Substitutions in a minibinder against copper resistance protein C

The target was copper resistance protein C from Salinimonas, possibly a single domain of it.

Target sequence: MKYRRLILSASVVLASLTAQPVFSHSQMNLNESQPASNAMLMSAPEKLSLTFSESVRLTNVTLTNKDGKEIDFGFAPAFDKSADFEWKLPALAPDTYKVSYVVMSDDGHKMTGKYSFMVH

Starting binder: NEGETGEERQEREERVVAELTPYMEATFKMMDALEAGKKVTLRKLRKLRRKIRRKLRQNPHSRQAKRFAKFFKKAYRKLKRLIKAQQAQ

All structures and outcomes here were computational predictions, and none came from an experiment.

1. The first round applied p.Gly6Asn/p.Met24Ser to the binder's first helix. Gly6 had grazed target Asp67 and Gly68, while Met24 had rested against target Thr59 and Pro77. The pair was predicted to weaken binding greatly. No reliable pose emerged. Serine may have been too short and polar to replace methionine, but this round could not separate the substitutions.

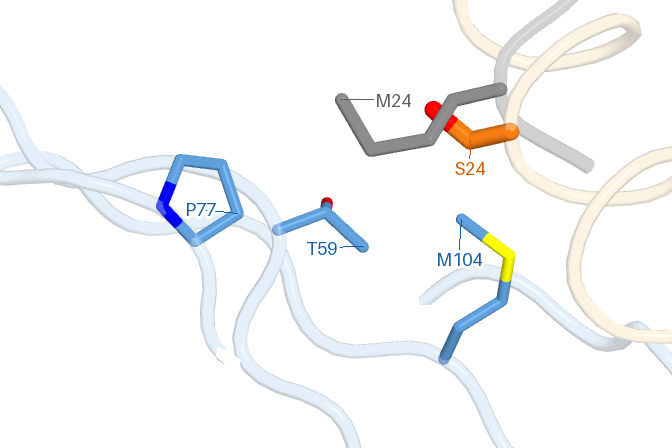
Binder p.Met24Ser near target Thr59, Pro77 and Met104, with the old side chain gray, the new one orange and target residues blue. Dashes in these pictures mark polar contacts in a single prediction; the text counts only contacts that most of the models share.

2. Next came p.Gln10Met/p.Phe28Ile/p.Phe71His. Gln10 had skimmed target Thr64, Gly68 and Lys98; Phe28 had packed against target Arg57, Phe79 and Met104; and Phe71, in the third helix, had met target Pro77 and Phe79. Predicted affinity decreased sharply, and the binder could not be placed with confidence. Altering both phenylalanines around target Phe79 plausibly removed too much nonpolar packing.

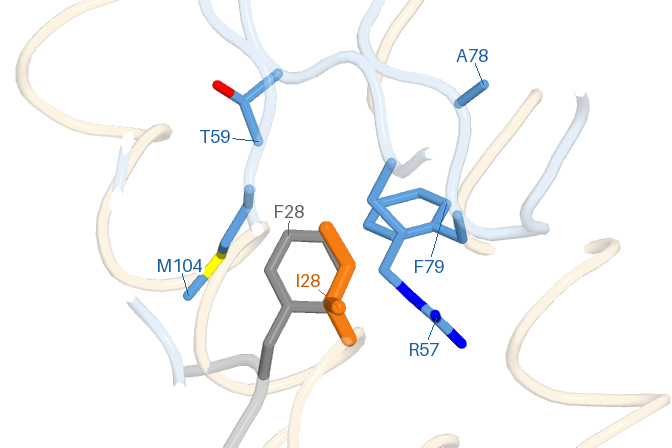
Binder p.Phe28Ile with target Arg57, Thr59, Ala78, Phe79 and Met104.

3. In p.Glu7Lys/p.Phe28Gln/p.Arg63Phe, Phe28 changed alongside Glu7, which had brushed target Asp67, and Arg63, which had formed a salt bridge with target Glu70. The combination was predicted to be highly deleterious. It gave no dependable pose. Either the lost aromatic ring or the lost charge pair could have been responsible.

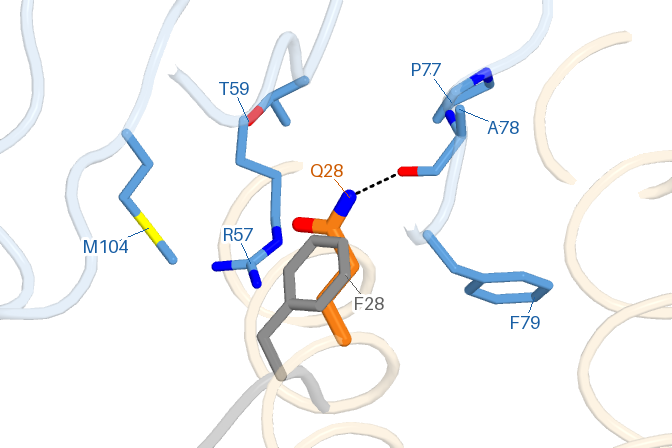
Binder p.Phe28Gln with target Arg57, Thr59, Pro77, Ala78, Phe79 and Met104.

4. This round tested p.Met24Asn/p.Arg63Glu, replacing the methionine on target Thr59 and Pro77 and the arginine paired with target Glu70. It was expected to reduce affinity severely. The pose was again uncertain. Asparagine offered little greasy surface, and the new glutamate might have repelled target Glu70.

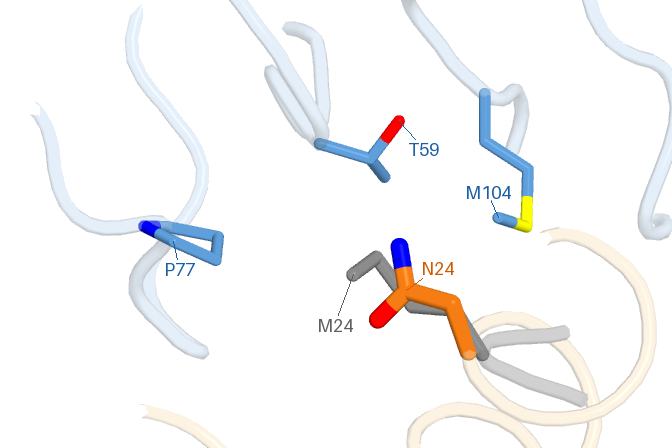
Binder p.Met24Asn with target Thr59, Pro77 and Met104.

5. Here p.Gly6Asn was tried alone, at the position bordering target Asp67 and Gly68. It was predicted to be neutral and was not kept. Asn6 touched that loop as lightly as glycine had, while binder Arg63 gained a salt bridge to target Asp72. This tolerance pointed to p.Met24Ser as the likely cause of the loss in round 1.

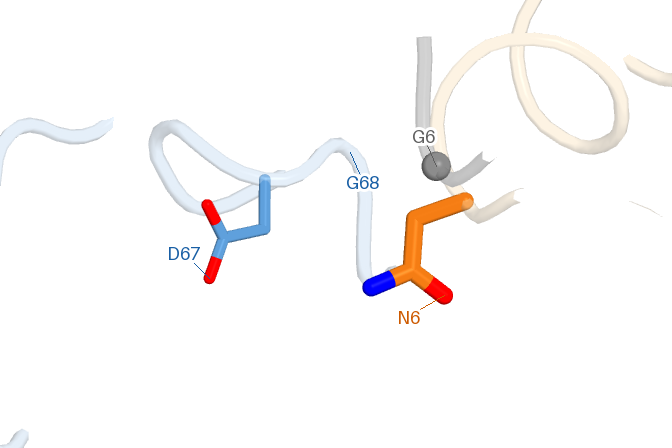
Binder p.Gly6Asn beside target Asp67 and Gly68.

6. The substitutions p.Glu14Asn/p.Gln64Glu involved a salt bridge from Glu14 to target Lys114 and a hydrogen bond from Gln64 to target Glu70. Together they were predicted to diminish binding drastically. No trustworthy pose was found. Asn14 lacked the charge for a salt bridge, and Glu64 would have put one acid beside another, though neither effect was isolated.

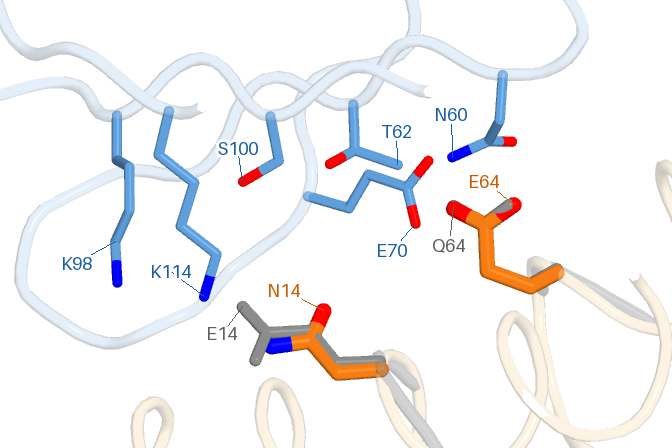
Binder p.Glu14Asn/p.Gln64Glu, overlaid on the earlier pose, with target Asn60, Thr62, Glu70, Lys98, Ser100 and Lys114.

7. With p.Phe71Tyr, a hydroxyl was added to the ring lying against target Pro77 and Phe79. Predicted affinity decreased. The binder adopted a different pose, with Tyr71 against target Met104, Ser105, Asp106 and Gly108. The original site probably had little room, or no good partner, for the hydroxyl.

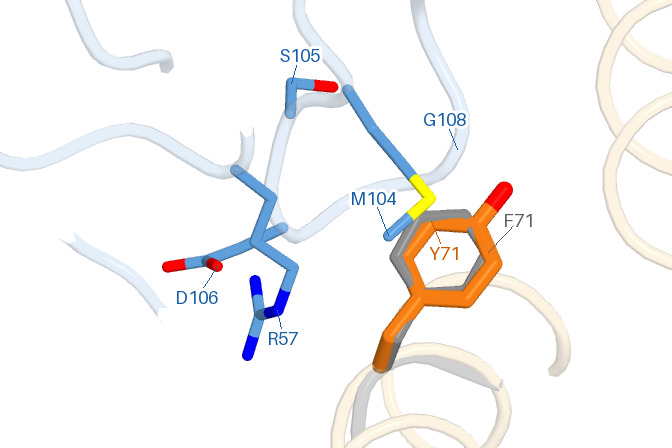
Binder p.Phe71Tyr, with the old binder overlaid on the new pose, near target Arg57, Met104, Ser105, Asp106 and Gly108.

8. The round with p.Gly6Glu/p.Val17Glu replaced the glycine near target Asp67 and Gly68 and a valine packed against target Asn60. It was predicted to weaken binding. Glu6 found no stable partner, and Glu17 only grazed Asn60. The binder's links from Glu14 to target Lys114 and from Gln64 to target Glu70 disappeared, despite new packing elsewhere. Extra negative charge may have suited this partly acidic surface poorly.

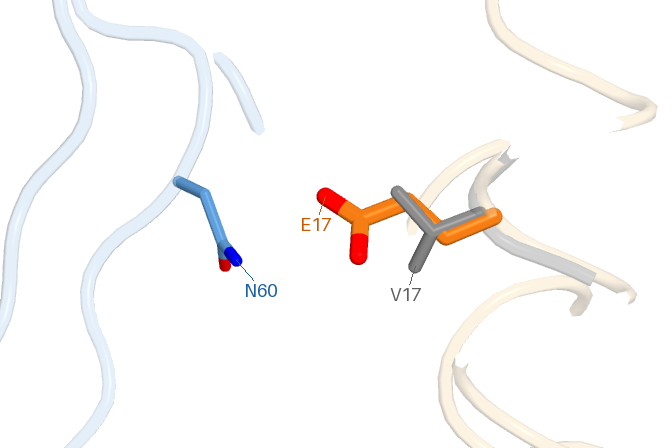
Binder p.Val17Glu, with the old binder overlaid on the new pose, beside target Asn60.

9. In p.Gln10Asn/p.Thr21His, both old residues had made only glancing contact: Gln10 with target Thr64, Gly68 and Lys98, and Thr21 with target Val102 and Lys110. The pair was predicted to boost binding greatly and was carried forward as the best design so far. Asn10 remained peripheral, but His21 packed against target Met104 and Lys110. Binder Glu25 also reached target Gly108, while Gln64 lost its hydrogen bond to target Glu70. The larger ring probably filled space that threonine had left open, although histidine was not tested alone.

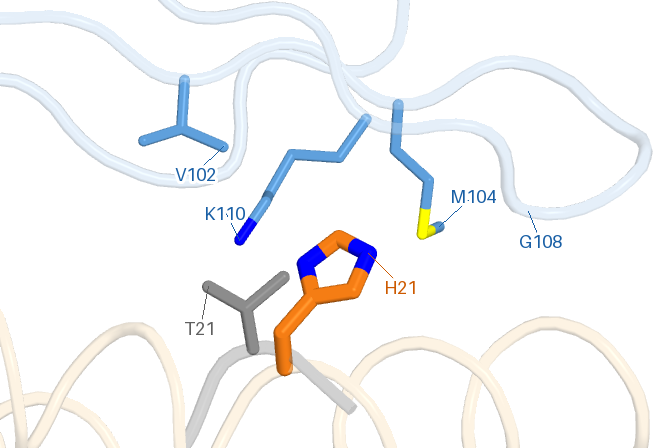
Binder p.Thr21His with target Val102, Met104, Gly108 and Lys110.

10. The new design received p.Glu25Gln/p.Arg67Tyr. Glu25 had lain against target Met104 and Gly108. Arg67 had hydrogen-bonded to target Asn60 and the Val61 backbone, paired with Glu70 and packed against Phe75. Predicted affinity decreased steeply. Gln25 kept its packing, but Tyr67 merely brushed target Glu70, Asp72 and Phe75. Hydrogen bonds gained by binder Gln64 to target Asn60 and Glu70 apparently could not make up for the missing arginine.

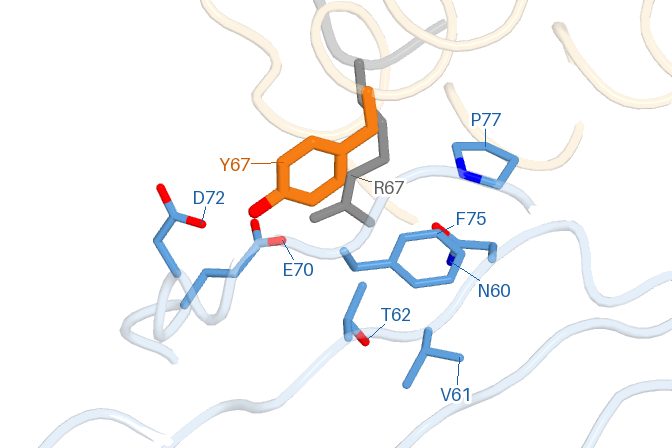
Binder p.Arg67Tyr with target Asn60, Val61, Thr62, Glu70, Asp72, Phe75 and Pro77.

11. Next was p.Gly6Ile/p.Asp32Asn/p.Gln64Ser. Gly6 had bordered target Asp67 and Gly68, Asp32 had formed a salt bridge with target Arg57, and Gln64 had lightly touched target Asn60, Thr62 and Glu70. The set was predicted to be strongly deleterious. Ile6 packed against its loop, but Asn32 offered Arg57 only a hydrogen bond, and Ser64 had no lasting contact. Binder Arg67 also lost its bond to the target Val61 backbone. The weakened polar contacts seemed to outweigh the added packing.

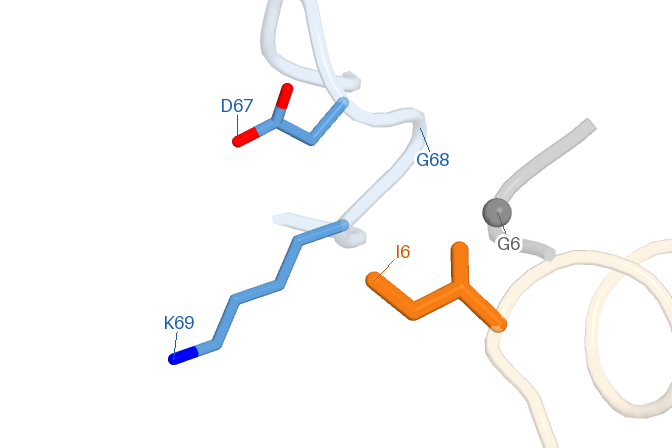
Binder p.Gly6Ile with target Asp67, Gly68 and Lys69.

12. This round combined p.Asn10His/p.Glu14Leu/p.Phe28Tyr. Asn10 had skimmed target Thr64 and Gly68, Glu14 had paired with target Lys114, and Phe28 had sat against target Arg57, Phe79 and Met104. Predicted affinity was essentially unchanged, so the variant was set aside. His10 packed on Thr64, and Leu14 lost contact with the target. Tyr28 preserved the ring's packing and added a hydrogen bond to the target Ala78 backbone. Gains and losses may have cancelled.

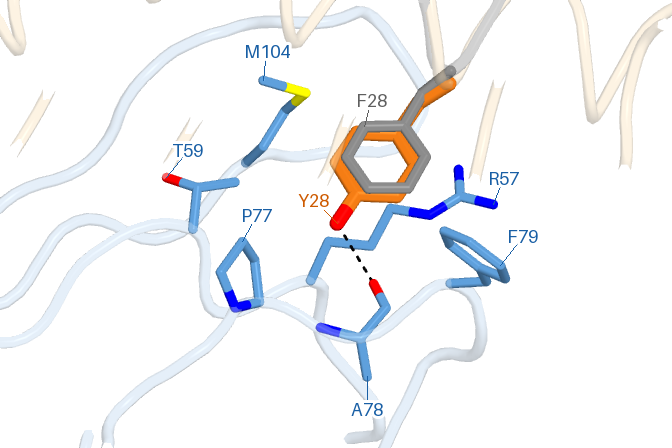
Binder p.Phe28Tyr with target Arg57, Thr59, Pro77, Ala78, Phe79 and Met104.

13. The single substitution p.Asp32Glu lengthened the acid paired with target Arg57. It was expected to reduce affinity. The salt bridge survived, so the contacts did not explain the decline. Perhaps the shorter aspartate held the same partner with less strain or less loss of flexibility.

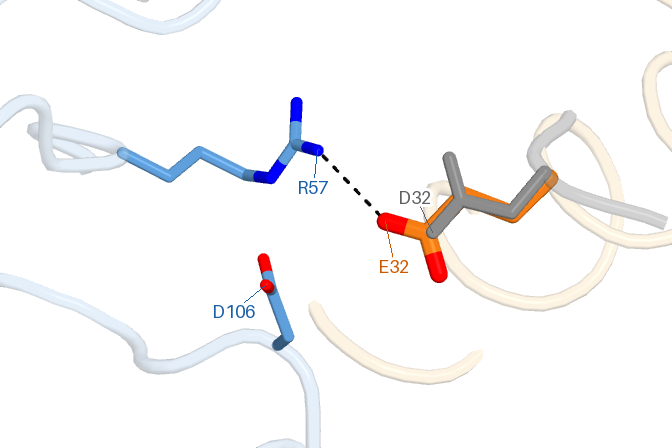
Binder p.Asp32Glu with target Arg57 and Asp106.

14. In p.Val17Ile/p.Phe28Val/p.Met31Gln, Val17 had been lightly touching target Asn60 and Val102, Phe28 had covered target Arg57, Phe79 and Met104, and Met31 had leaned on Phe79. These changes were predicted to diminish binding. Ile17 packed against Asn60, and Val28 and Gln31 retained their predecessors' partners. A small valine and a polar glutamine probably covered target Phe79 less well, even with binder Thr27 now joining them.

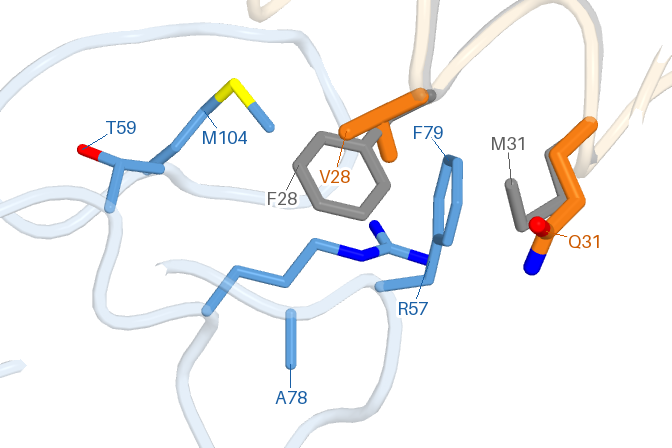
Binder p.Phe28Val/p.Met31Gln with target Arg57, Thr59, Ala78, Phe79 and Met104.

15. The pair p.Glu25Lys/p.Phe71Asn altered the glutamate on target Met104 and Gly108 and the ring on target Pro77 and Phe79. It was predicted to weaken binding substantially. The pose shifted, with Lys25 keeping its packing and Asn71 hydrogen-bonding to the target backbone at Ala76 and Pro77. Among other rearrangements, binder Glu14 lost target Lys114 and binder Lys78 lost target Phe79. As round 7 had suggested, phenylalanine may have helped fix the binder's orientation, though the charge reversal could also have contributed.

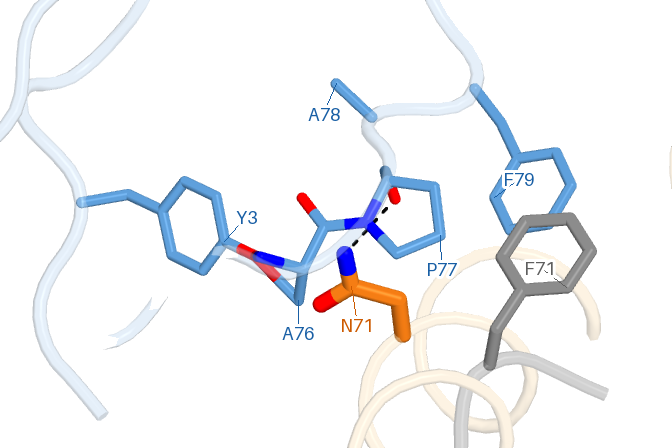
Binder p.Phe71Asn with target Tyr3, Ala76, Pro77, Ala78 and Phe79.

16. The following round applied p.Phe28Tyr/p.Met31Leu/p.Arg67Lys. Phe28 had contacted target Arg57, Phe79 and Met104; Met31 had contacted Phe79; and Arg67 had engaged target Asn60, Val61, Glu70 and Phe75. The combination was expected to enhance affinity and became the best design so far. Tyr28 again added a hydrogen bond to the target Ala78 backbone, Leu31 packed against Phe79, and Lys67 kept only the Glu70 salt bridge. The hydroxyl was a plausible source of the gain, but no substitution was isolated. Compared with round 10, the result suggested that charge at binder position 67 mattered more than arginine's other contacts.

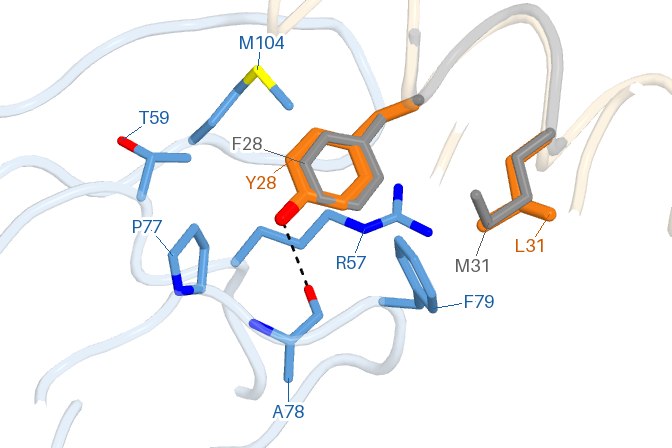
Binder p.Phe28Tyr/p.Met31Leu with target Arg57, Thr59, Pro77, Ala78, Phe79 and Met104.

17. That design then received p.Tyr28Leu/p.Arg63Lys. Tyr28 had combined packing on target Arg57, Phe79 and Met104 with its bond to Ala78, while Arg63 had both packed and paired with target Glu70. Predicted affinity decreased dramatically. Leu28 kept the packing partners but could not form the hydrogen bond, and Lys63 scarcely reached Glu70. Both the aromatic side chain and arginine's longer reach may have mattered.

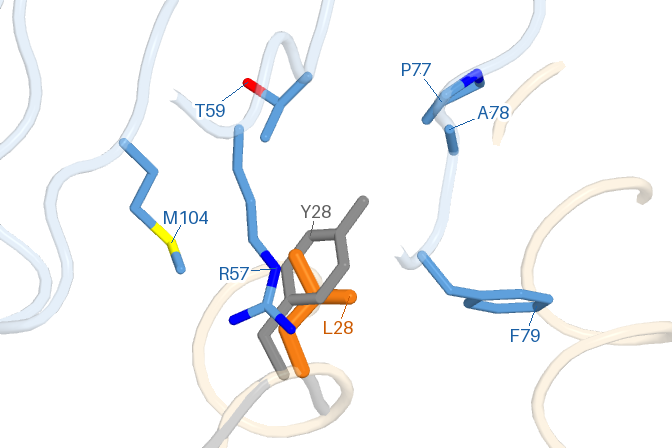
Binder p.Tyr28Leu with target Arg57, Thr59, Pro77, Ala78, Phe79 and Met104.

18. The substitution p.Phe68Lys replaced a third-helix residue that had made no consistent contact with the target. It was predicted to be beneficial and was kept. Lys68 packed against target Asn60 and hydrogen-bonded to it. Binder His21 moved from target Met104 to Thr59, Met24 regained target Pro77, and Gln64 recovered its bond to target Glu70, while Glu25 lost target Gly108. A long, flexible hydrogen-bond donor probably suited this polar strand better than a nonpolar ring.

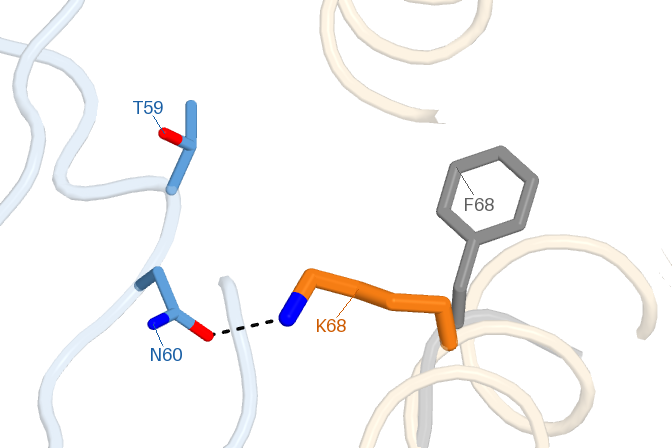
Binder p.Phe68Lys, with the old binder overlaid on the new pose, near target Thr59 and Asn60.

The best design overall came from round 18 and carried p.Gln10Asn/p.Thr21His/p.Phe28Tyr/p.Met31Leu/p.Arg67Lys/p.Phe68Lys. It was predicted to bind far more strongly than the starting design, with a confidently modelled interface.

Final binder: NEGETGEERNEREERVVAELHPYMEATYKMLDALEAGKKVTLRKLRKLRRKIRRKLRQNPHSRQAKKKAKFFKKAYRKLKRLIKAQQAQ

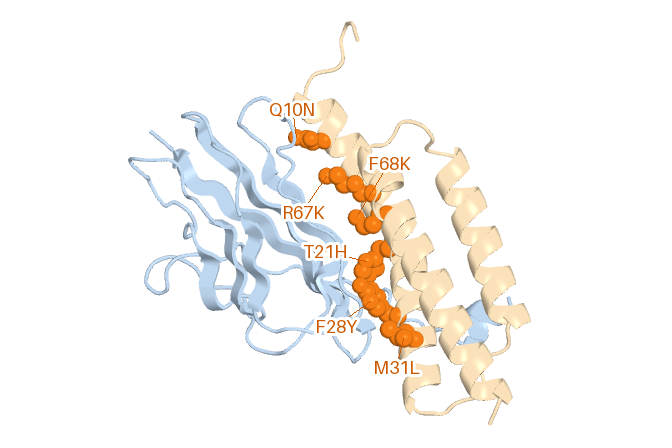
The final complex, with the target pale blue, the binder pale orange and side chains differing from the start shown as orange spheres.

The predictions favored a binder that covered target Pro77, Phe79 and Met104 with substantial, largely nonpolar side chains. That meant methionine at binder position 24, phenylalanine at 71 and an aromatic residue at 28, where tyrosine could also reach the target Ala78 backbone. Binder Ala75 and Lys78 completed the packing around target Phe79, and His21 lay against target Thr59 and Lys110.

Around this core, the predictions favored complementary polar partners: binder Asp32 for target Arg57, binder Arg63 and a positive residue at 67 for target Glu70, and binder Lys68 for target Asn60. Binder Glu14 paired with target Lys114, although one variant lost that bridge at no net predicted cost.

The clearest single changes to avoid were tyrosine at binder position 71 and glutamate at 32. Evidence from combined substitutions also argued against small or polar replacements at binder positions 24 and 71, nonaromatic residues at 28, and acids facing target Glu70.